How do you get a small protein to hold on to a surface where exposed aromatic rings sit among charged side chains and open backbone groups? Covering the rings sheds water favorably, but every polar group buried along the way needs a new partner. That is the problem posed by this site on a bacterial fucose isomerase.

Here is the target sequence: MLKKINPLITPELMKILMEMGHTDEIVFSDRNFPAVSHAQRLVRYPGVGIQELLRAVLEYFPIDYATDTPAVVMRIPADSDYTGNIQGEYKALLDEFHEKPVQFEQLDRWDFYDRAGRAFAVVATGETARFANLILRKGIVR

And here is our starting minibinder, 82 residues long: QPLTRAERLEAARRRILAMDEAEAQRIAAAFYQLGAAGRNRRGRRLSPEDLEQMARNFREEIRDMSLSEIEELLRRVLGERV

Predicted starting complex, target first:
Amino acid sequence: MLKKINPLITPELMKILMEMGHTDEIVFSDRNFPAVSHAQRLVRYPGVGIQELLRAVLEYFPIDYATDTPAVVMRIPADSDYTGNIQGEYKALLDEFHEKPVQFEQLDRWDFYDRAGRAFAVVATGETARFANLILRKGIVR
Amino acid sequence: QPLTRAERLEAARRRILAMDEAEAQRIAAAFYQLGAAGRNRRGRRLSPEDLEQMARNFREEIRDMSLSEIEELLRRVLGERV
């Protein structure tokens, strides 16, 4: 453990966060996401939810200013029986750390998988909520 | 009476969930856009255990899908219209 470093940030995750360049993307995936098959670089966080991990990461990770949609989520179909609000909870959290309101780019499932396959890294979490996968685009430190 | 669209899509869900393991793995690979021969996007061959887990994850997804998602899966992955 180090002073001032959030204990959820492992050396492996910190290395990834520091190596990412401007506009590189990182995926936070739920437990069902095909992370092994899609990740260029894989970090595992079993037993940790995305919101808890995201809050720790956002202490260090600058969100991209260059786009109004620096965050990507899966589109929830209009006829889905999903009743949660995980994506709205992400928006509130991202808005807490970002200097302007975050808007989501929404992708259908297969476009999301394509986007995730191009990301710098996938952080595979134990998240159980549906439609909980999130992609963030890295900005610059200002 | 002919089956409704909703009834046909529910029947398709049941048919997909009833597939044997080999077929489930083949369809799951297409669903997850895996490369030829079961390789991941980095070219690494998936183990038999990884393929089995992939098929389990696929079945969980199928159980939770809305009818519009099932219809898109049929069209996009199986080349079928309802």

Everything I say about binding is inferred from predicted structures; neither the structures nor the outcomes are measured.

At the outset, the binder's second helix lays Phe31 against the target's Arg109 and Trp110, and Tyr32 against its Pro34 and Tyr113. A loop passes target Ser37, the third helix reaches target Asn32 and Arg130, and the fourth meets target Asp79 and Trp110. All edits are made to the best binder so far, which I'll call the parent sequence.

We begin in the loop with Arg42Pro, which is predicted to strengthen binding. The arginine rested against target Gln40, while proline has no steady partner. Next door, however, binder Arg41 gains a hydrogen bond to the backbone of target Ser37. Proline may help by restricting the loop's shape, and we carry it forward.

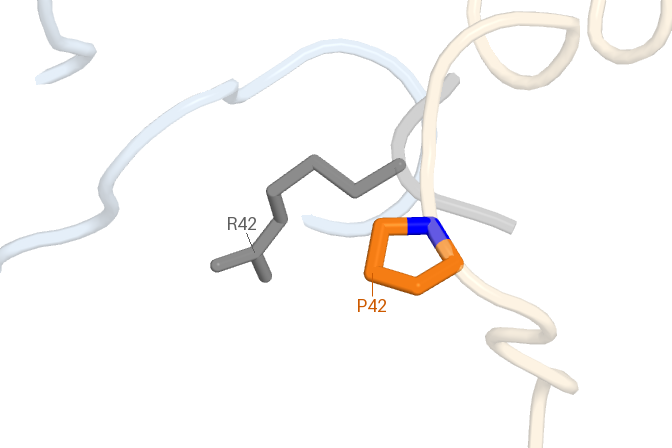
Arg42Pro, with the old binder overlaid on the new pose, the old side chain gray and the new orange; target residues, blue in other close-ups, are too distant to appear. The close-ups each come from a single predicted structure, whose polar contacts are dashed; some don't hold up in repeat predictions, and the text doesn't count them.

Its neighbor's edit, Arg41Tyr, is predicted to weaken binding. Tyrosine reaches target Ala39 and Gln40, but gives up arginine's hydrogen bond to Ser37, and binder Glu60 loses its bond to target Asn32. The new contacts apparently fail to repay those losses, so arginine stays.

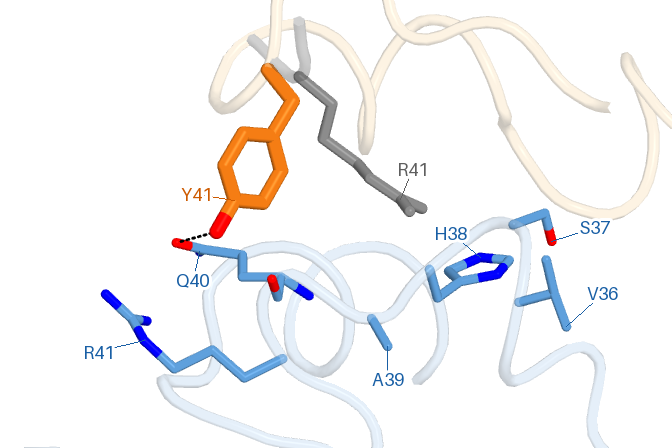
Arg41Tyr beside target Ser37, His38, Ala39 and Gln40.

With Asp64Trp, in the third helix, predicted binding is about the same. Either residue leans on target Arg130 and hydrogen-bonds to it through the binder's backbone, which may explain why the side chain matters so little. We keep aspartate.

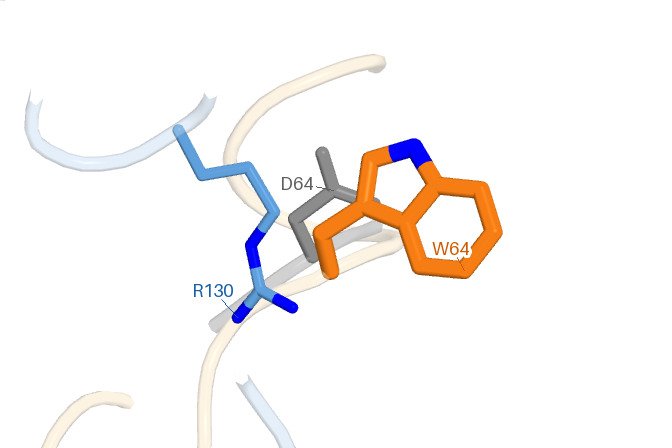
Asp64Trp next to target Arg130.

The next design combines Gln33Ala, Gly35Pro, Ala37Gly and Ser68Asp, and is predicted to weaken binding greatly. No reliable bound structure emerges, so we can only reason from the parent sequence. There, Gln33 touches target Trp110 and Ser68 hydrogen-bonds to target Asp79. A new aspartate could repel Asp79, and the proline and glycine could disturb the loop. We keep none of them.

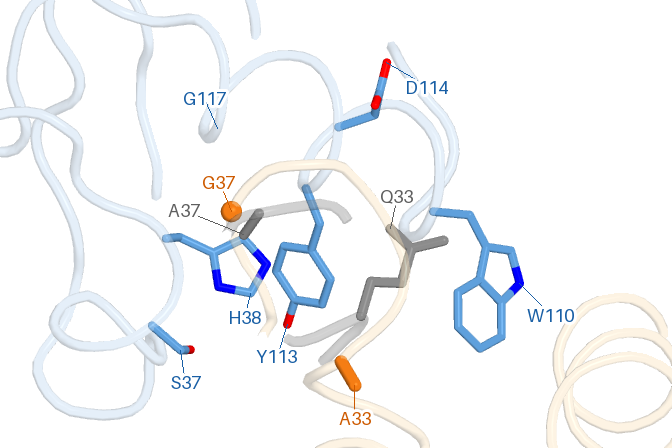
Gln33Ala and Ala37Gly, with target His38, Trp110, Tyr113 and Asp114.

Gln33Arg with Phe58Val is also predicted to weaken binding sharply, leaving the binder's placement uncertain. The first edit alters a contact with target Trp110. Binder Phe58 has no steady target contact, so shrinking it might instead loosen the binder's own core. The pair is dropped.

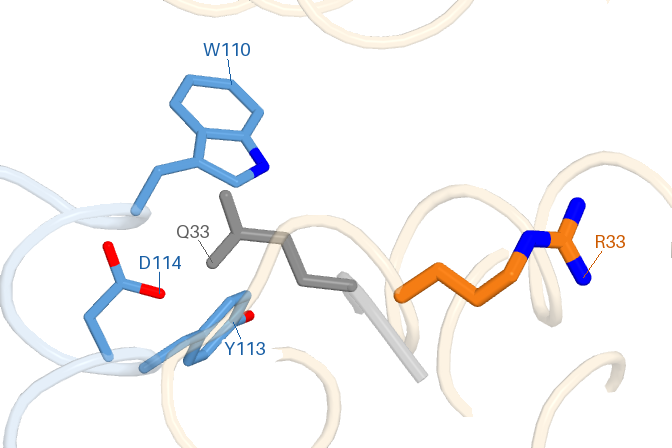
Gln33Arg, overlaid on the earlier pose, near target Trp110, Tyr113 and Asp114.

Now take Phe31Leu, Asn57Asp, Leu67Lys and Glu72Asp. Predicted binding is far weaker, with no trustworthy complex to inspect. Binder Phe31 and Glu72 both lie against target Trp110, and smaller replacements might uncover that ring, though no single edit can be blamed. The parent sequence stands.

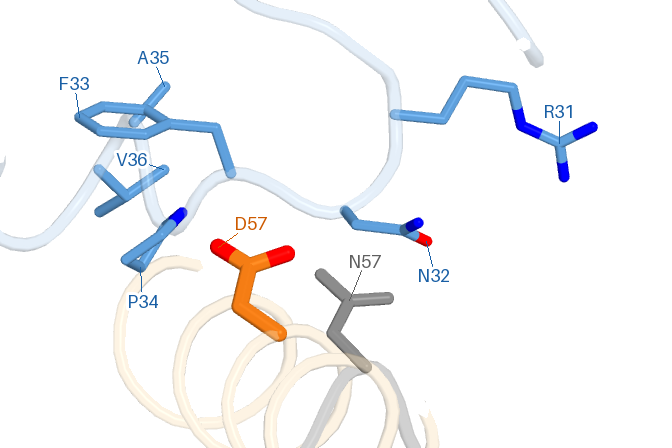
Asn57Asp alongside the target stretch from Arg31 to Val36.

Val77Met, in the fourth helix, is predicted to weaken binding. Valine only grazes target Trp110, and methionine finds no lasting contact. Elsewhere, binder Phe31 trades target Arg109 for Tyr113, and binder Gln33 leaves Trp110. The longer side chain may be nudging the second helix, and we stay with valine.

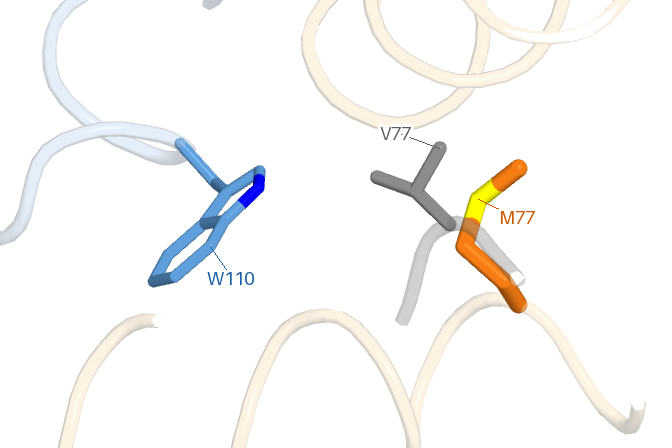
Val77Met near target Trp110.

Together, Leu34Tyr and Asn57Val are predicted to weaken binding. Tyrosine loses leucine's contact with target Ser37. Valine still touches target Asn32, but hydrogen bonds from binder Glu60 to Asn32 and binder Arg41 to Ser37 disappear. Either edit could be responsible, and neither is kept.

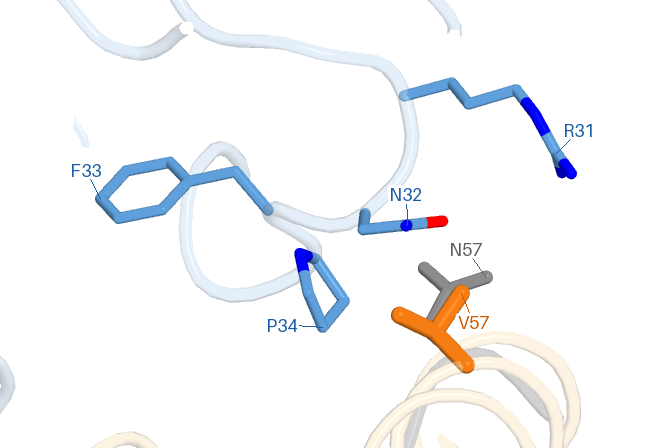
Asn57Val with target Arg31, Asn32, Phe33 and Pro34.

Next come Tyr32Phe, Arg41Tyr, Met54Leu and Glu61Thr, a combination predicted to strengthen binding. Binder Phe32 preserves the packing against target Pro34 and Tyr113, so those contacts need no hydroxyl. Leu54 begins to brush target Pro34 and Ser37, and Tyr41 meets target Ala39 and Gln40. Thr61 sacrifices a salt bridge to target Arg109, but also removes a negative charge near target Asp30.

Notice that Arg41Tyr was unfavorable alone. Its companions may outweigh its cost or change its setting. All four edits enter the parent sequence.

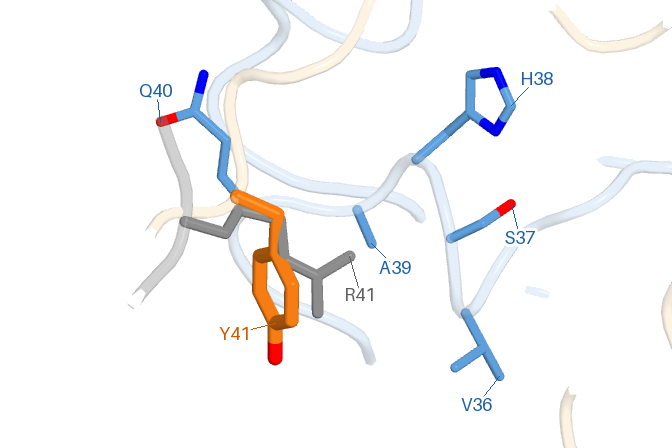
Arg41Tyr along the target segment from Val36 to Gln40.

Phe32Met plus Asp64Leu is predicted to weaken binding. Leucine retains the contacts with target Arg130, but methionine leaves target Pro34 and Tyr113 for Ser37, and binder Phe31 loses its backbone hydrogen bond to target Trp110. Since position 64 already tolerated tryptophan, the missing ring at 32 is the likelier cause. We discard both edits.

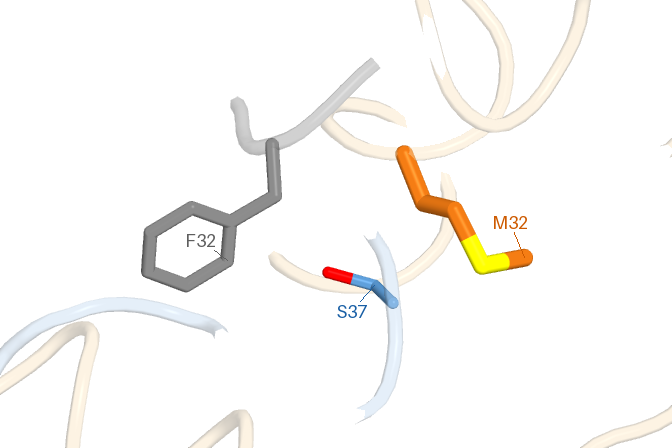
Phe32Met beside target Ser37, with the old binder overlaid on the new pose.

In the third helix, Asn57Gln with Glu60Gly is predicted to strengthen binding. Asparagine hydrogen-bonded to the backbone of target Phe33; glutamine, one carbon longer, reaches the backbone of Arg31 too. Glycine largely withdraws from target Asn32, while binder Leu54 settles against target Pro34, Val36 and Ser37. Perhaps extra reach and reduced bulk together seat the helix better. Both edits go forward.

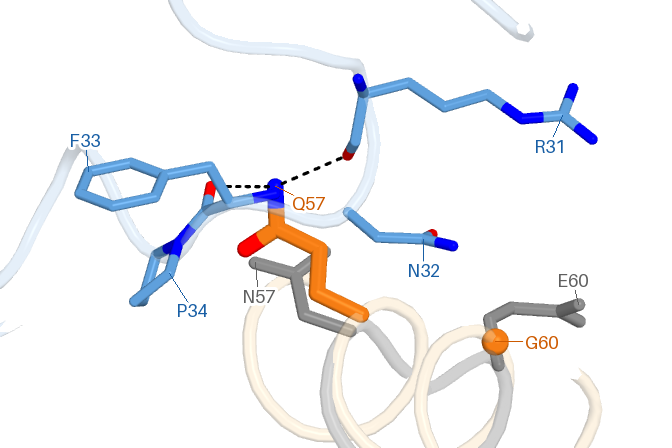
Asn57Gln and Glu60Gly facing target Arg31 through Pro34.

The design with Phe32Tyr, Glu69His and Arg76Lys is predicted to weaken binding severely, and its bound arrangement is unresolved. Tyrosine at 32 was accommodated earlier, so I suspect the others: binder Glu69 had a salt bridge to target Arg109, and binder Arg76 lay against target Trp110. We set this design aside.

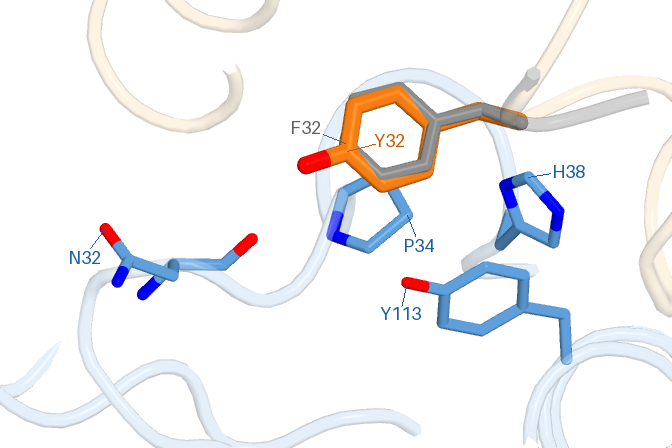
Phe32Tyr, overlaid on the earlier pose, among target Asn32, Pro34, His38 and Tyr113.

Arg81His leaves predicted binding essentially unchanged. Neither side chain, out on the binder's tail, makes steady contact with the target, and arginine remains.

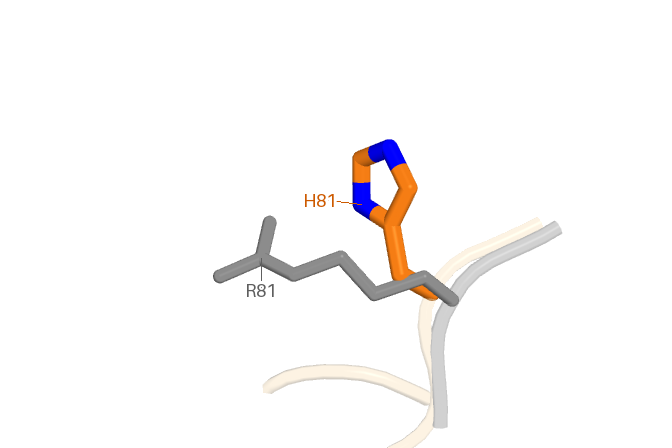
Arg81His, with no target residue close enough to draw.

Pairing Thr61Glu with Arg76Met is predicted to weaken binding greatly. Glutamate regains the salt bridge to target Arg109 and hydrogen-bonds to target Tyr113, but again sits near the target's negative Asp30. Methionine still touches target Trp110, though it lacks arginine's charge. Repulsion may contribute, yet the contacts don't explain so large a loss. Neither edit survives.

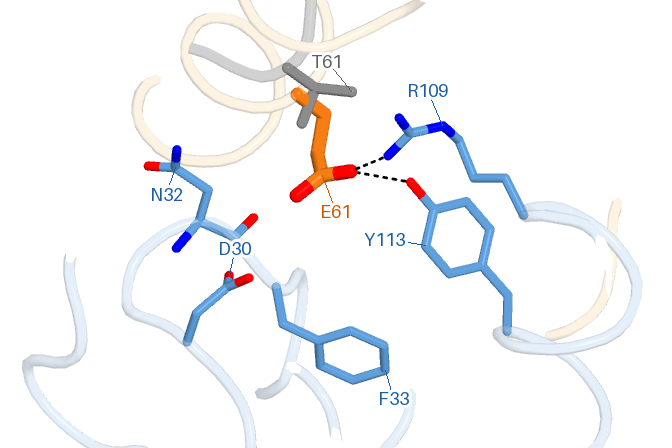
Thr61Glu among target Asp30, Asn32, Arg109 and Tyr113.

With Phe31Tyr, Phe32Thr, Asp50Ile and Asp64Tyr, predicted binding falls steeply, and the binder cannot be placed reliably. Threonine removes the ring that covered target Pro34 and Tyr113. That is a plausible cause, but the other edits alter residues touching target Trp110, Val36 and Arg130. We return to the parent sequence.

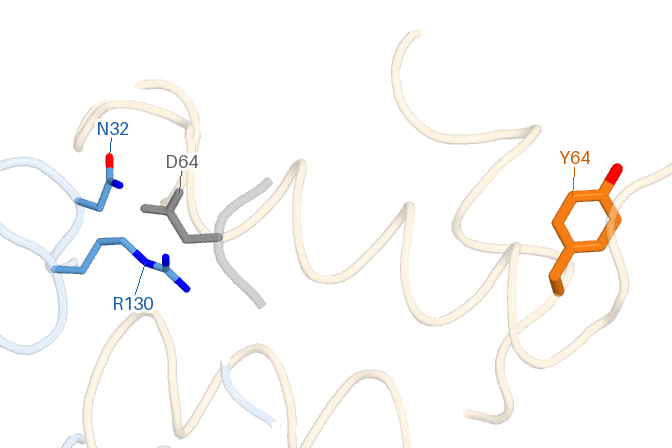
Asp64Tyr, overlaid on the earlier pose, with target Asn32 and Arg130.

Gln33Gly and Tyr41Arg make little difference to predicted binding. Glycine gives up contact with target Trp110, and arginine merely skims target Ala39 and Gln40, where tyrosine had been resting on Ser37 and His38. Neither old side chain seems essential here, though both stay.

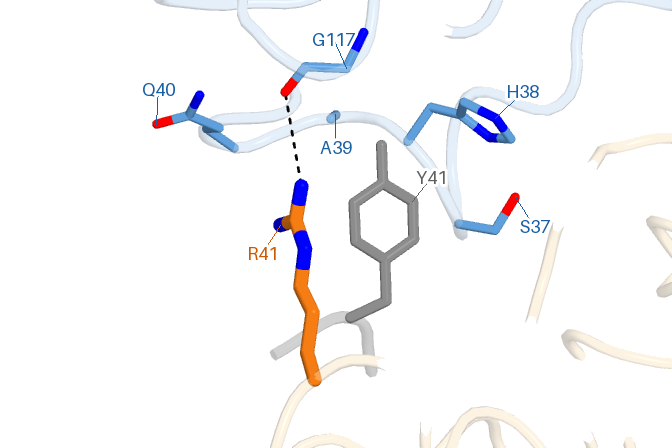
Tyr41Arg near target Ser37, His38, Ala39 and Gln40.

For Arg14Gln, Gln33Gly and Asn40Asp, predicted binding again holds level. Binder positions 14 and 40 have no steady target partner before or after, and the contact between binder Gln33 and target Trp110 once more looks dispensable. The parent sequence is unchanged.

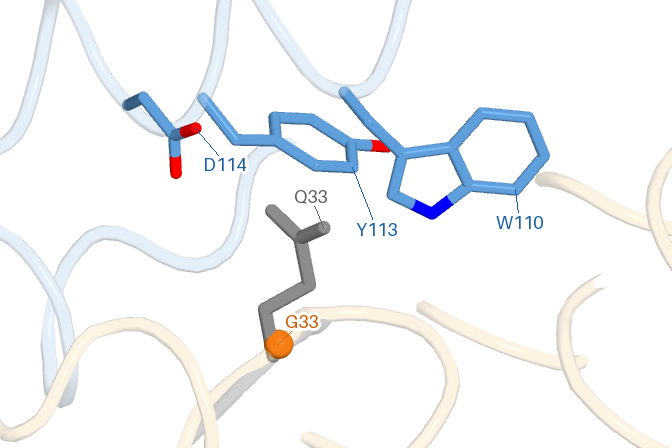
Gln33Gly with target Trp110, Tyr113 and Asp114.

Now consider Asp20Pro, Gln53Glu and Leu73Met, together predicted to strengthen binding. Glutamate turns a glancing contact with target Arg44 into a salt bridge. Methionine lies against target Trp110, which leucine scarcely reached, and binder Leu34 joins it there. Binder Tyr41 also gains a hydrogen bond to target Asp114, while Pro20 makes no steady contact. Charge pairing and fuller coverage of the ring could both help, but we cannot divide the credit. We adopt all three.

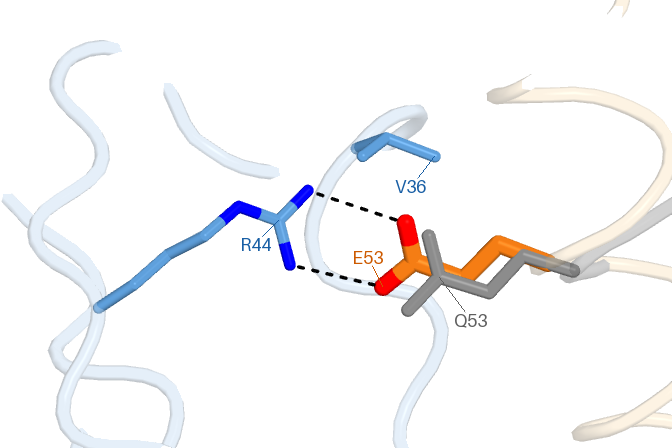
Gln53Glu beside target Val36 and Arg44.

Combining Phe31Tyr, Phe32Glu, Ala36Leu and Leu67Gln is predicted to weaken binding drastically, and yields no dependable complex. Glutamate would put a charge where a nonpolar ring met target Pro34 and Tyr113, which is probably costly, although the other edits may contribute. None is retained.

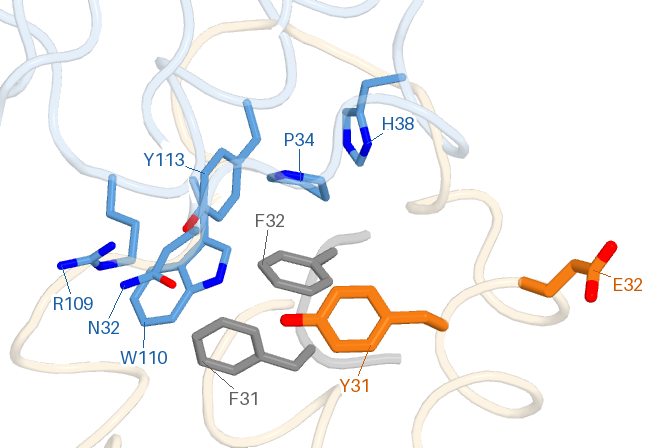
Phe32Glu and Phe31Tyr, overlaid on the earlier pose, with target Pro34, His38, Trp110 and Tyr113.

The best design overall is therefore the one that added Asp20Pro, Gln53Glu and Leu73Met. Its interface is confidently modelled, and it is predicted to bind far more strongly than the start.

Here is its sequence: QPLTRAERLEAARRRILAMPEAEAQRIAAAFFQLGAAGRNYPGRRLSPEDLEELARQFRGTIRDMSLSEIEEMLRRVLGERV

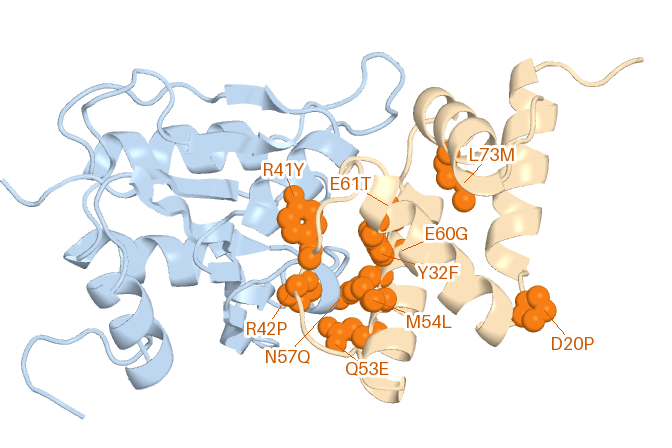
The final complex, with the target pale blue, the binder pale orange and side chains that differ from the start as orange spheres.

So what does this target want? The predictions favor nonpolar cover for its exposed rings: an aromatic side chain at binder position 32 against target Pro34 and Tyr113, and binder Phe31, Leu34 and Met73 around target Trp110. They also favor proline at binder position 42 and, as parts of combined edits, Leu54 against target Pro34, Val36 and Ser37, and Gln57 reaching the target backbone, with small residues at binder positions 60 and 61.

Around that packing, the favored design pairs binder Glu53 with target Arg44, binder Glu69 with target Arg109, and binder Ser66 and Ser68 with target Asp79. Binder positions 33, 64 and 81 each tolerate at least one substitution, while the choice at 41 seems to depend on its surroundings.

The warnings come mostly from combined edits, so hold them loosely. The predictions discourage removing the ring at binder position 32, shortening binder Phe31 and Glu72 beside target Trp110, giving up the salt bridge from binder Glu69, and placing acidic side chains near target Asp30 or Asp79.